A tryptophan, set on a strand among mostly polar and charged neighbours, was the most distinctive residue of the site on the target, a gamma-glutamylcyclotransferase AIG2-like domain-containing protein from Gammaproteobacteria. The binder was a nanobody, numbered here sequentially along its chain. All structures and outcomes were computed rather than measured, with a model's interface score judging each change.

Target sequence: MIYLRYLLLGTTGTTLAVFGYLWLTLLSPFTYHPPEGLPTIKSGEHQVFVYGTLRYPLVRWLVYGRTGNPEPATLEGYRRKALDLATAPKGKVEGLLLRVSAKELARLDRYERLGIRYERTRETLSNGQQVWAYRRL

Starting nanobody: DVQLVESGGGLVQAGGSLRLSCAASGFSISTVSMYWGRQAPGKGREWVSGIWWDDGTTAYAKSVKGRFTISRDNAKNTLYLQMNNLKPEDTALYYCARLDPKRVHKFYWGQGTQVTVSS

In silico complex, binder last:
Amino acid sequence: MIYLRYLLLGTTGTTLAVFGYLWLTLLSPFTYHPPEGLPTIKSGEHQVFVYGTLRYPLVRWLVYGRTGNPEPATLEGYRRKALDLATAPKGKVEGLLLRVSAKELARLDRYERLGIRYERTRETLSNGQQVWAYRRL
Amino acid sequence: DVQLVESGGGLVQAGGSLRLSCAASGFSISTVSMYWGRQAPGKGREWVSGIWWDDGTTAYAKSVKGRFTISRDNAKNTLYLQMNNLKPEDTALYYCARLDPKRVHKFYWGQGTQVTVSS
Repeated sequence: MIYLRYLLLGTTGTTLAVFGYLWLTLLSPFTYHPPEGLPTIKSGEHQVFVYGTLRYPLVRWLVYGRTGNPEPATLEGYRRKALDLATAPKGKVEGLLLRVSAKELARLDRYERLGIRYERTRETLSNGQQVWAYRRL
Repeated sequence: DVQLVESGGGLVQAGGSLRLSCAASGFSISTVSMYWGRQAPGKGREWVSGIWWDDGTTAYAKSVKGRFTISRDNAKNTLYLQMNNLKPEDTALYYCARLDPKRVHKFYWGQGTQVTVSS
């Protein structure tokens, strides 16, 4: 009985510490200080091509509060290099296309540490669709 | 209801120019990116040009860059494609498009306007 209480307390504490660390490092507004000169996000619907961790529904839910219904998409002219895109004229990258509000795009910018770790670029998919993508600085 | 009506197509000699128009209704073209596509006889549809809704940034297919210019008049809710230095390979049915309001990877296309370039 006492060992079960200690086990539950220990696992609960470790779980909270892991979530607290992830929140502070990845999701928290208090740890992201955007550089000057970043563009203002215009109100309206934005399309974002994602090829890394944002392909997972749990990550999207944690970042901007919903999993959405993303569609498969392919970005040409690049190859995946870890969590980044490298220019490759004959390359293709499979990913997902998100439809997000301006508020949700701001949350994505924070998650990606826009202006520090990633830039948000305008890209054209193979079908001509114009989308945002995040690329490492 | 969303409608896209293309006009301005016709027969033109190689080296000539045409200006296509797309009258949009049922939505404002200032709120979504707009596109031109084309379909040559016996071939699949290909994109030609696009214009970003938020700041008017443009993009073009390699085959038309430098010859075609996409523009829009938000007040008239009309999209344009200025086509200069036309070539016989530009012969196609030209379509105006926007993203489908229900699907992020699908386009809603107009009926198209025929452009024929003779040598």

In this first baseline, CDR2 lay against that tryptophan, target W132, while CDR3 reached toward target E71 and R99. Each step altered the baseline, meaning the best design so far.

The first step substituted D to V at position 100 in CDR3, where the aspartate's backbone had hydrogen-bonded to target R99. The variant was inferior by the score. It had no reliable pose, though the aspartate may have helped shape the loop.

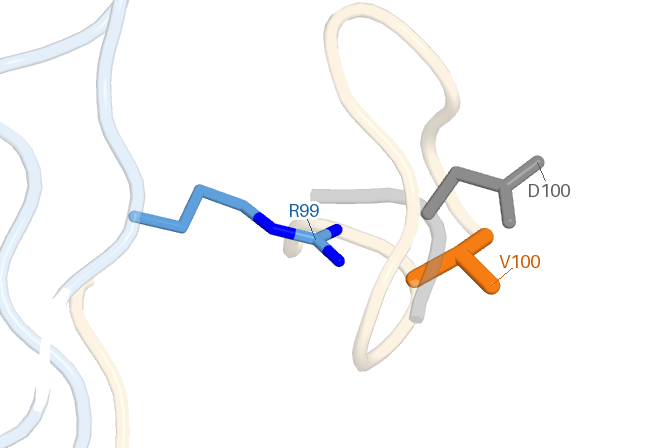
D to V at position 100 near target R99, with the old side chain gray, the new one orange and the target blue. Here and below, any dashes link polar atoms that lie close in one sampled model; the discussion ignores those that don't recur across predictions.

Next came F to L at position 107, replacing a CDR3 ring that rested against target Q129. The score rated this inferior. The pose was uncertain, but a flat ring plausibly covered the glutamine better than leucine could.

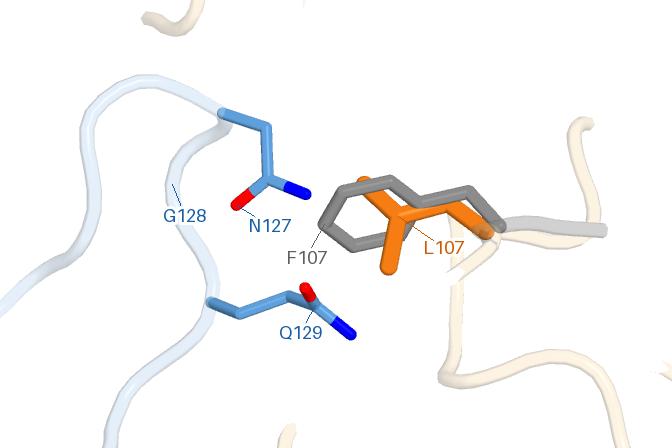
F to L at position 107, with target N127, G128 and Q129.

The third step combined W to E at position 52, L to T at position 99 and F to H at position 107. The CDR2 tryptophan had touched target R122, Q130, V131 and W132, the leucine Q47 and Q129, and the phenylalanine Q129. The combination proved inferior and could not be placed with confidence. Lost hydrophobic surface was a likely cause, though no single substitution could be blamed.

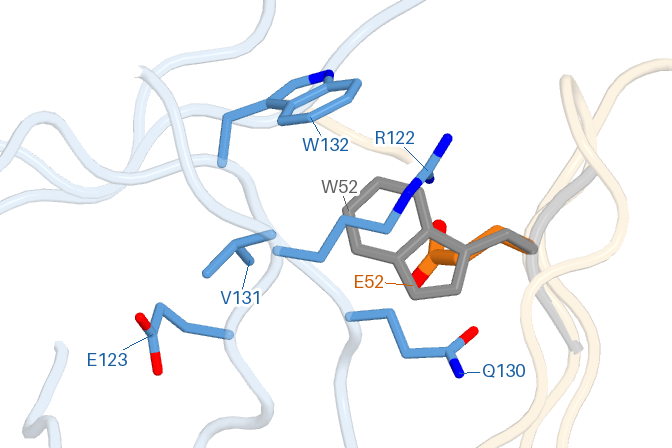
W to E at position 52, laid onto the earlier pose, with target R122, Q130 and W132.

The fourth step, W to M at position 52, changed only the residue lying across target R122 and Q130 through W132. It was inferior by the score, with no dependable pose. Methionine is hydrophobic but slender, which suggested that the ring's breadth mattered.

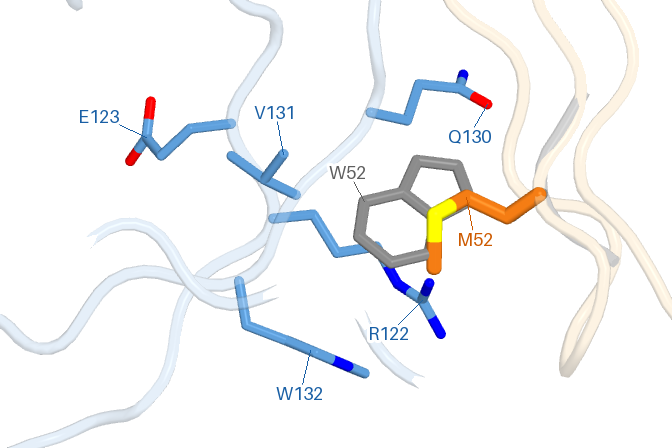
W to M at position 52, laid onto the earlier pose, with target R122, V131 and W132.

With V to Y at position 104, a ring replaced a CDR3 valine that touched target E71 and R99. The two designs were comparable by the score, and the baseline stood. Tyrosine kept those contacts and added target P70 and L97, so touching more residues brought no evident gain.

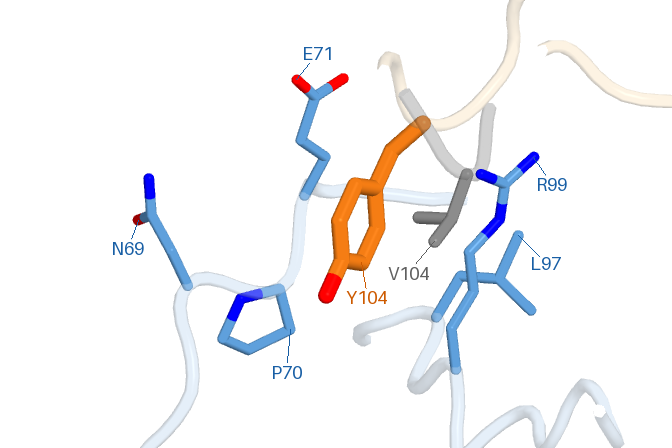
V to Y at position 104, with target P70, E71, L97 and R99.

In CDR1, S to N at position 33 lengthened a side chain that had only grazed target Q130. This variant was superior and became the baseline. Asparagine hydrogen-bonded to the backbone of target Q130, while framework W47 lost contact with target N127. The amide's extra reach probably let it satisfy an exposed backbone group on the strand.

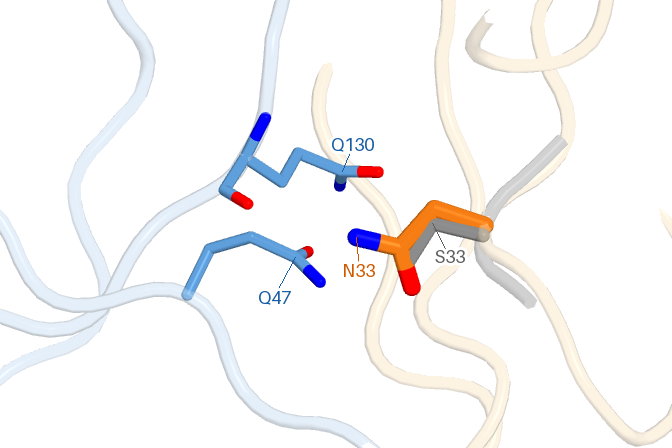
S to N at position 33, with target Q47 and Q130.

The seventh step, D to I at position 55, replaced a CDR2 aspartate that formed a salt bridge with target R122. By the score it was far inferior. No trustworthy pose emerged, but isoleucine cannot pair with arginine's charge, which likely explained the drop.

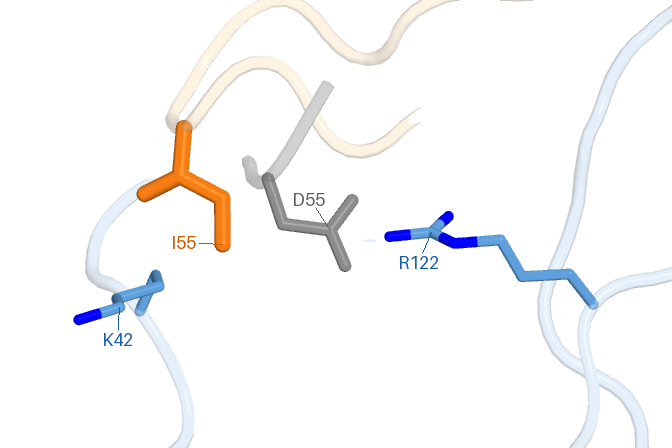
D to I at position 55, with target K42 and R122.

Then W to Y at position 52 exchanged one aromatic residue for another where tryptophan met target R122, Q130, V131 and W132. The result was far inferior, and its placement was uncertain. Together with the methionine result, this implied that the patch favored tryptophan's large double ring specifically.

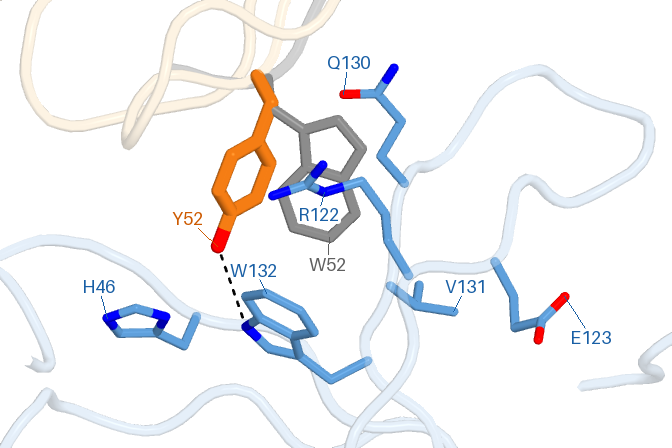
W to Y at position 52, with target R122, Q130, V131 and W132.

Nearby, G to E at position 50 added a side chain where glycine had just brushed target Q130. The score placed it far inferior to the baseline. Without a reliable pose the cause remained open, though glutamate may have crowded the strand or buried an unpaired charge.

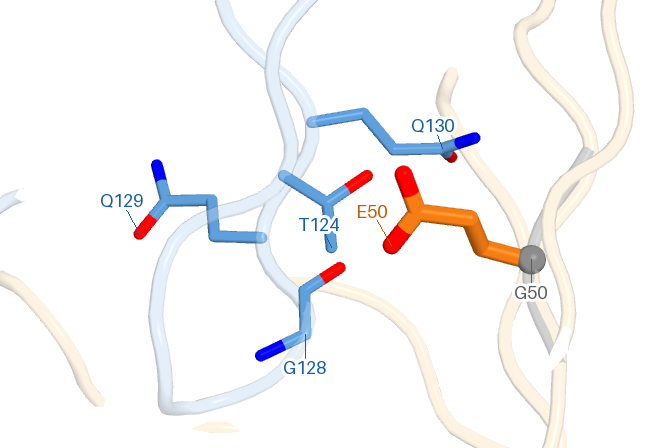
G to E at position 50, laid onto the earlier pose, with target T124, G128 and Q130.

The tenth step made three CDR3 substitutions: L to Y at position 99, K to V at position 102 and F to Q at position 107. Leucine had touched target Q129, lysine had skimmed R99, and phenylalanine had covered N127 and Q129. Together they were inferior by the score. Tyrosine lay along target N127 through Q129 and hydrogen-bonded to the N127 backbone, valine's backbone bonded to target R99, and glutamine found no lasting partner. Binder N33 gained packing against target Q130, but binder Y35 lost its bond to that residue and its contacts with G128 and Q129. The new interactions may have come at the expense of more useful ones.

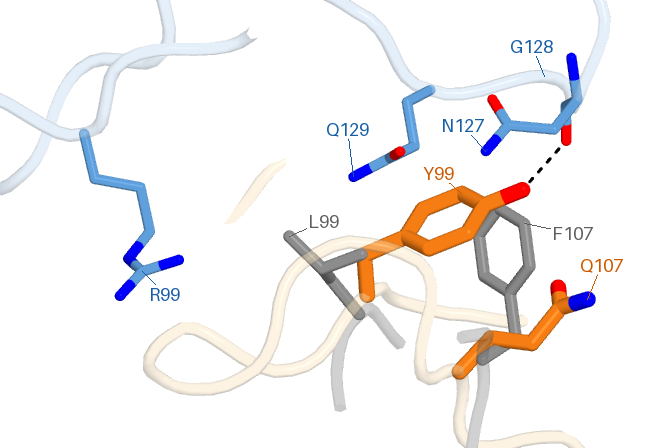
L to Y at position 99 and F to Q at position 107, with target R99, N127, G128 and Q129.

Next, Y to T at position 35 shortened a CDR1 residue that lay along target G128 through Q130 and hydrogen-bonded to the Q130 backbone. The variant came out inferior. Threonine still bonded to target Q130, but the packing disappeared, as did a backbone bond from binder I51 to Q130. Threonine was probably too small to cover this stretch.

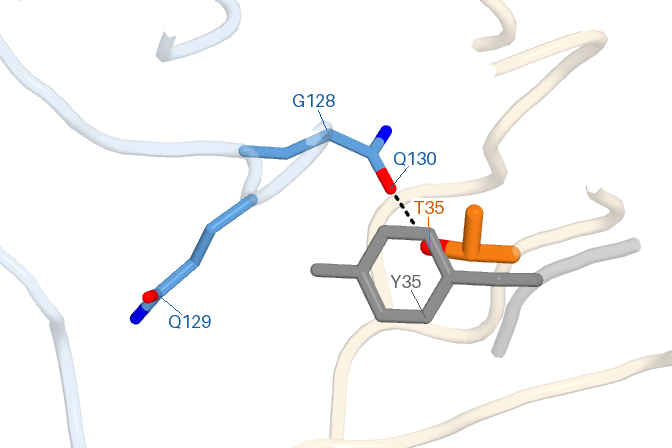
Y to T at position 35, with target G128, Q129 and Q130.

The twelfth step was V to D at position 104, where valine now touched target L97 and R99 and bonded through its backbone to Q129. Superior by the score, it became the baseline. Aspartate formed a salt bridge with target R99, a plausible source of the gain. Elsewhere, the backbone of binder N33 bonded to target E45 and binder W47 regained target N127, although binder R98 came close to the like-charged target R99.

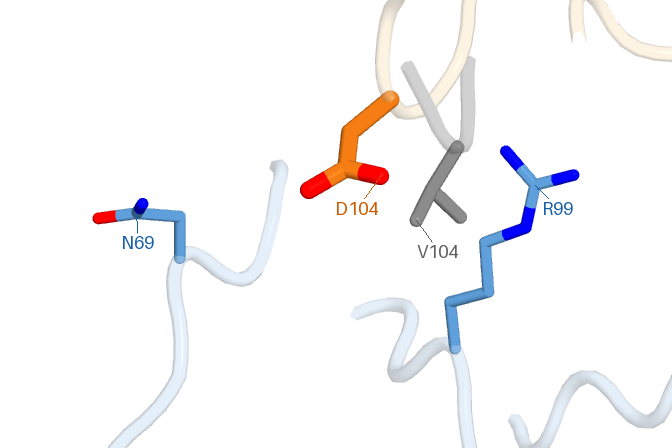
V to D at position 104, with the old binder laid onto the new pose beside target N69 and R99.

On that baseline, L to P at position 99 replaced a leucine touching target E45, Q47 and Q129. It was far inferior. Proline held no consistent contact, and binder T31, V32 and N33 all lost interactions with target E45. Its rigid backbone may have been a poor fit for this version of the loop.

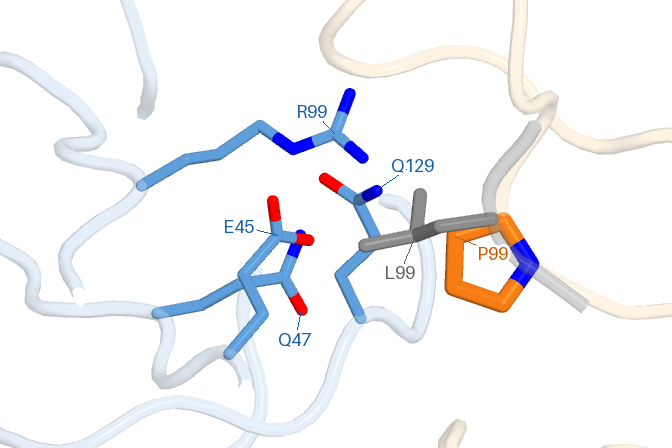
L to P at position 99, with target E45, Q47, R99 and Q129.

The fourteenth step joined L to P at position 99 with D to V at position 104 and H to A at position 105. Leucine had touched target E45, Q47 and Q129, and aspartate had paired with target R99. Histidine had rested on target E71 and L97 and hydrogen-bonded to the N69 backbone. The score found the trio superior, and all three were carried forward. Proline now sat against target Q47. Valine touched target P70, E71, L97 and R99, with backbone bonds to Q47 and Q129, while alanine touched E71 and bonded through its backbone to N127.

Binder R103 also gained a salt bridge with target E71, and binder P101 a backbone bond to target R99. Binder R98 was no longer close to that arginine, though binder N33 lost its bond to target E45. The loop had apparently settled into an arrangement that accommodated proline, but no one substitution could take the credit.

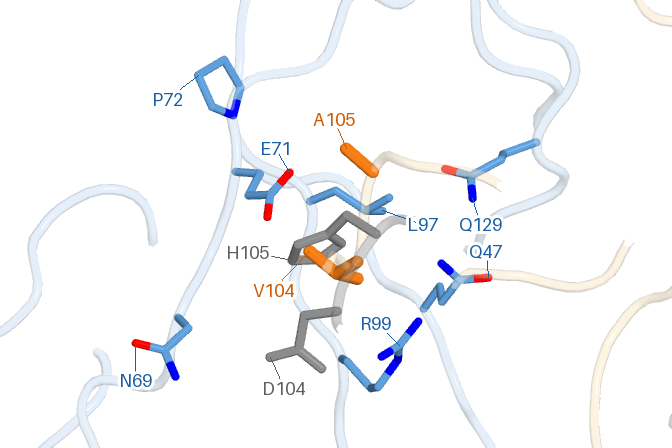
D to V at position 104 and H to A at position 105, with target Q47, E71, L97, R99 and Q129.

With K to T at position 102, a shorter, neutral residue replaced a lysine that scarcely reached target R99. The score was essentially level, so lysine stayed. Threonine's contact was equally faint, suggesting that neither side chain contributed much.

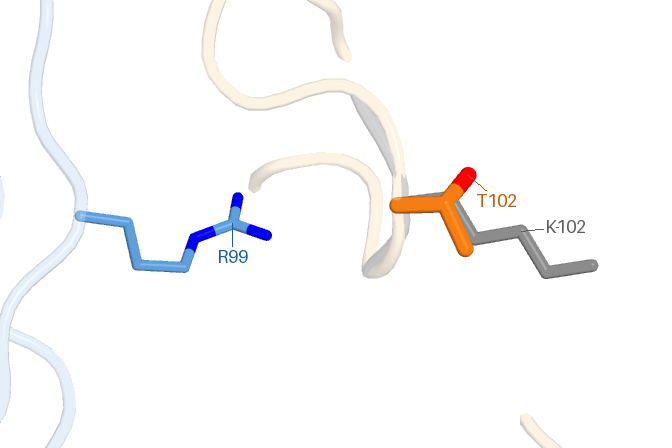
K to T at position 102, with target R99.

The best design came from the fourteenth step and was far superior to the start by the score, with a confidently predicted interface. It carried S to N at position 33, L to P at position 99 and H to A at position 105, while position 104 had returned to valine.

Final nanobody: DVQLVESGGGLVQAGGSLRLSCAASGFSISTVNMYWGRQAPGKGREWVSGIWWDDGTTAYAKSVKGRFTISRDNAKNTLYLQMNNLKPEDTALYYCARPDPKRVAKFYWGQGTQVTVSS

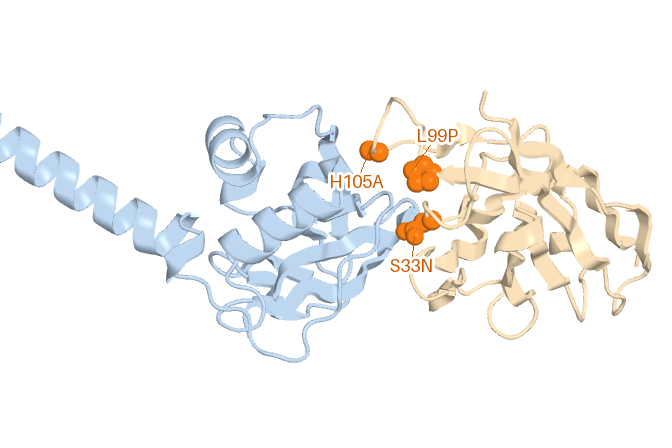
The final complex, with the target pale blue, the binder pale orange and the side chains that differ from the start as orange spheres.

Overall, the predictions favored a binder that covered the target's G128 to W132 strand with aromatic rings and hydrogen-bonded to its backbone. On the binder, that meant tryptophan at 52, tyrosine at 35, phenylalanine at 107 and asparagine at 33, along with aspartate at 55 to pair with target R122. In CDR3 they favored keeping aspartate at 100, while position 102 accepted lysine or threonine. Position 104 depended on its neighbours: aspartate suited target R99 when binder L99 and H105 were present, but valine with P99 and A105 ranked highest. The predictions disfavored shrinking the aromatic residues, making 55 or 100 hydrophobic, replacing glycine 50 with glutamate, and introducing proline at 99 without the accompanying loop changes.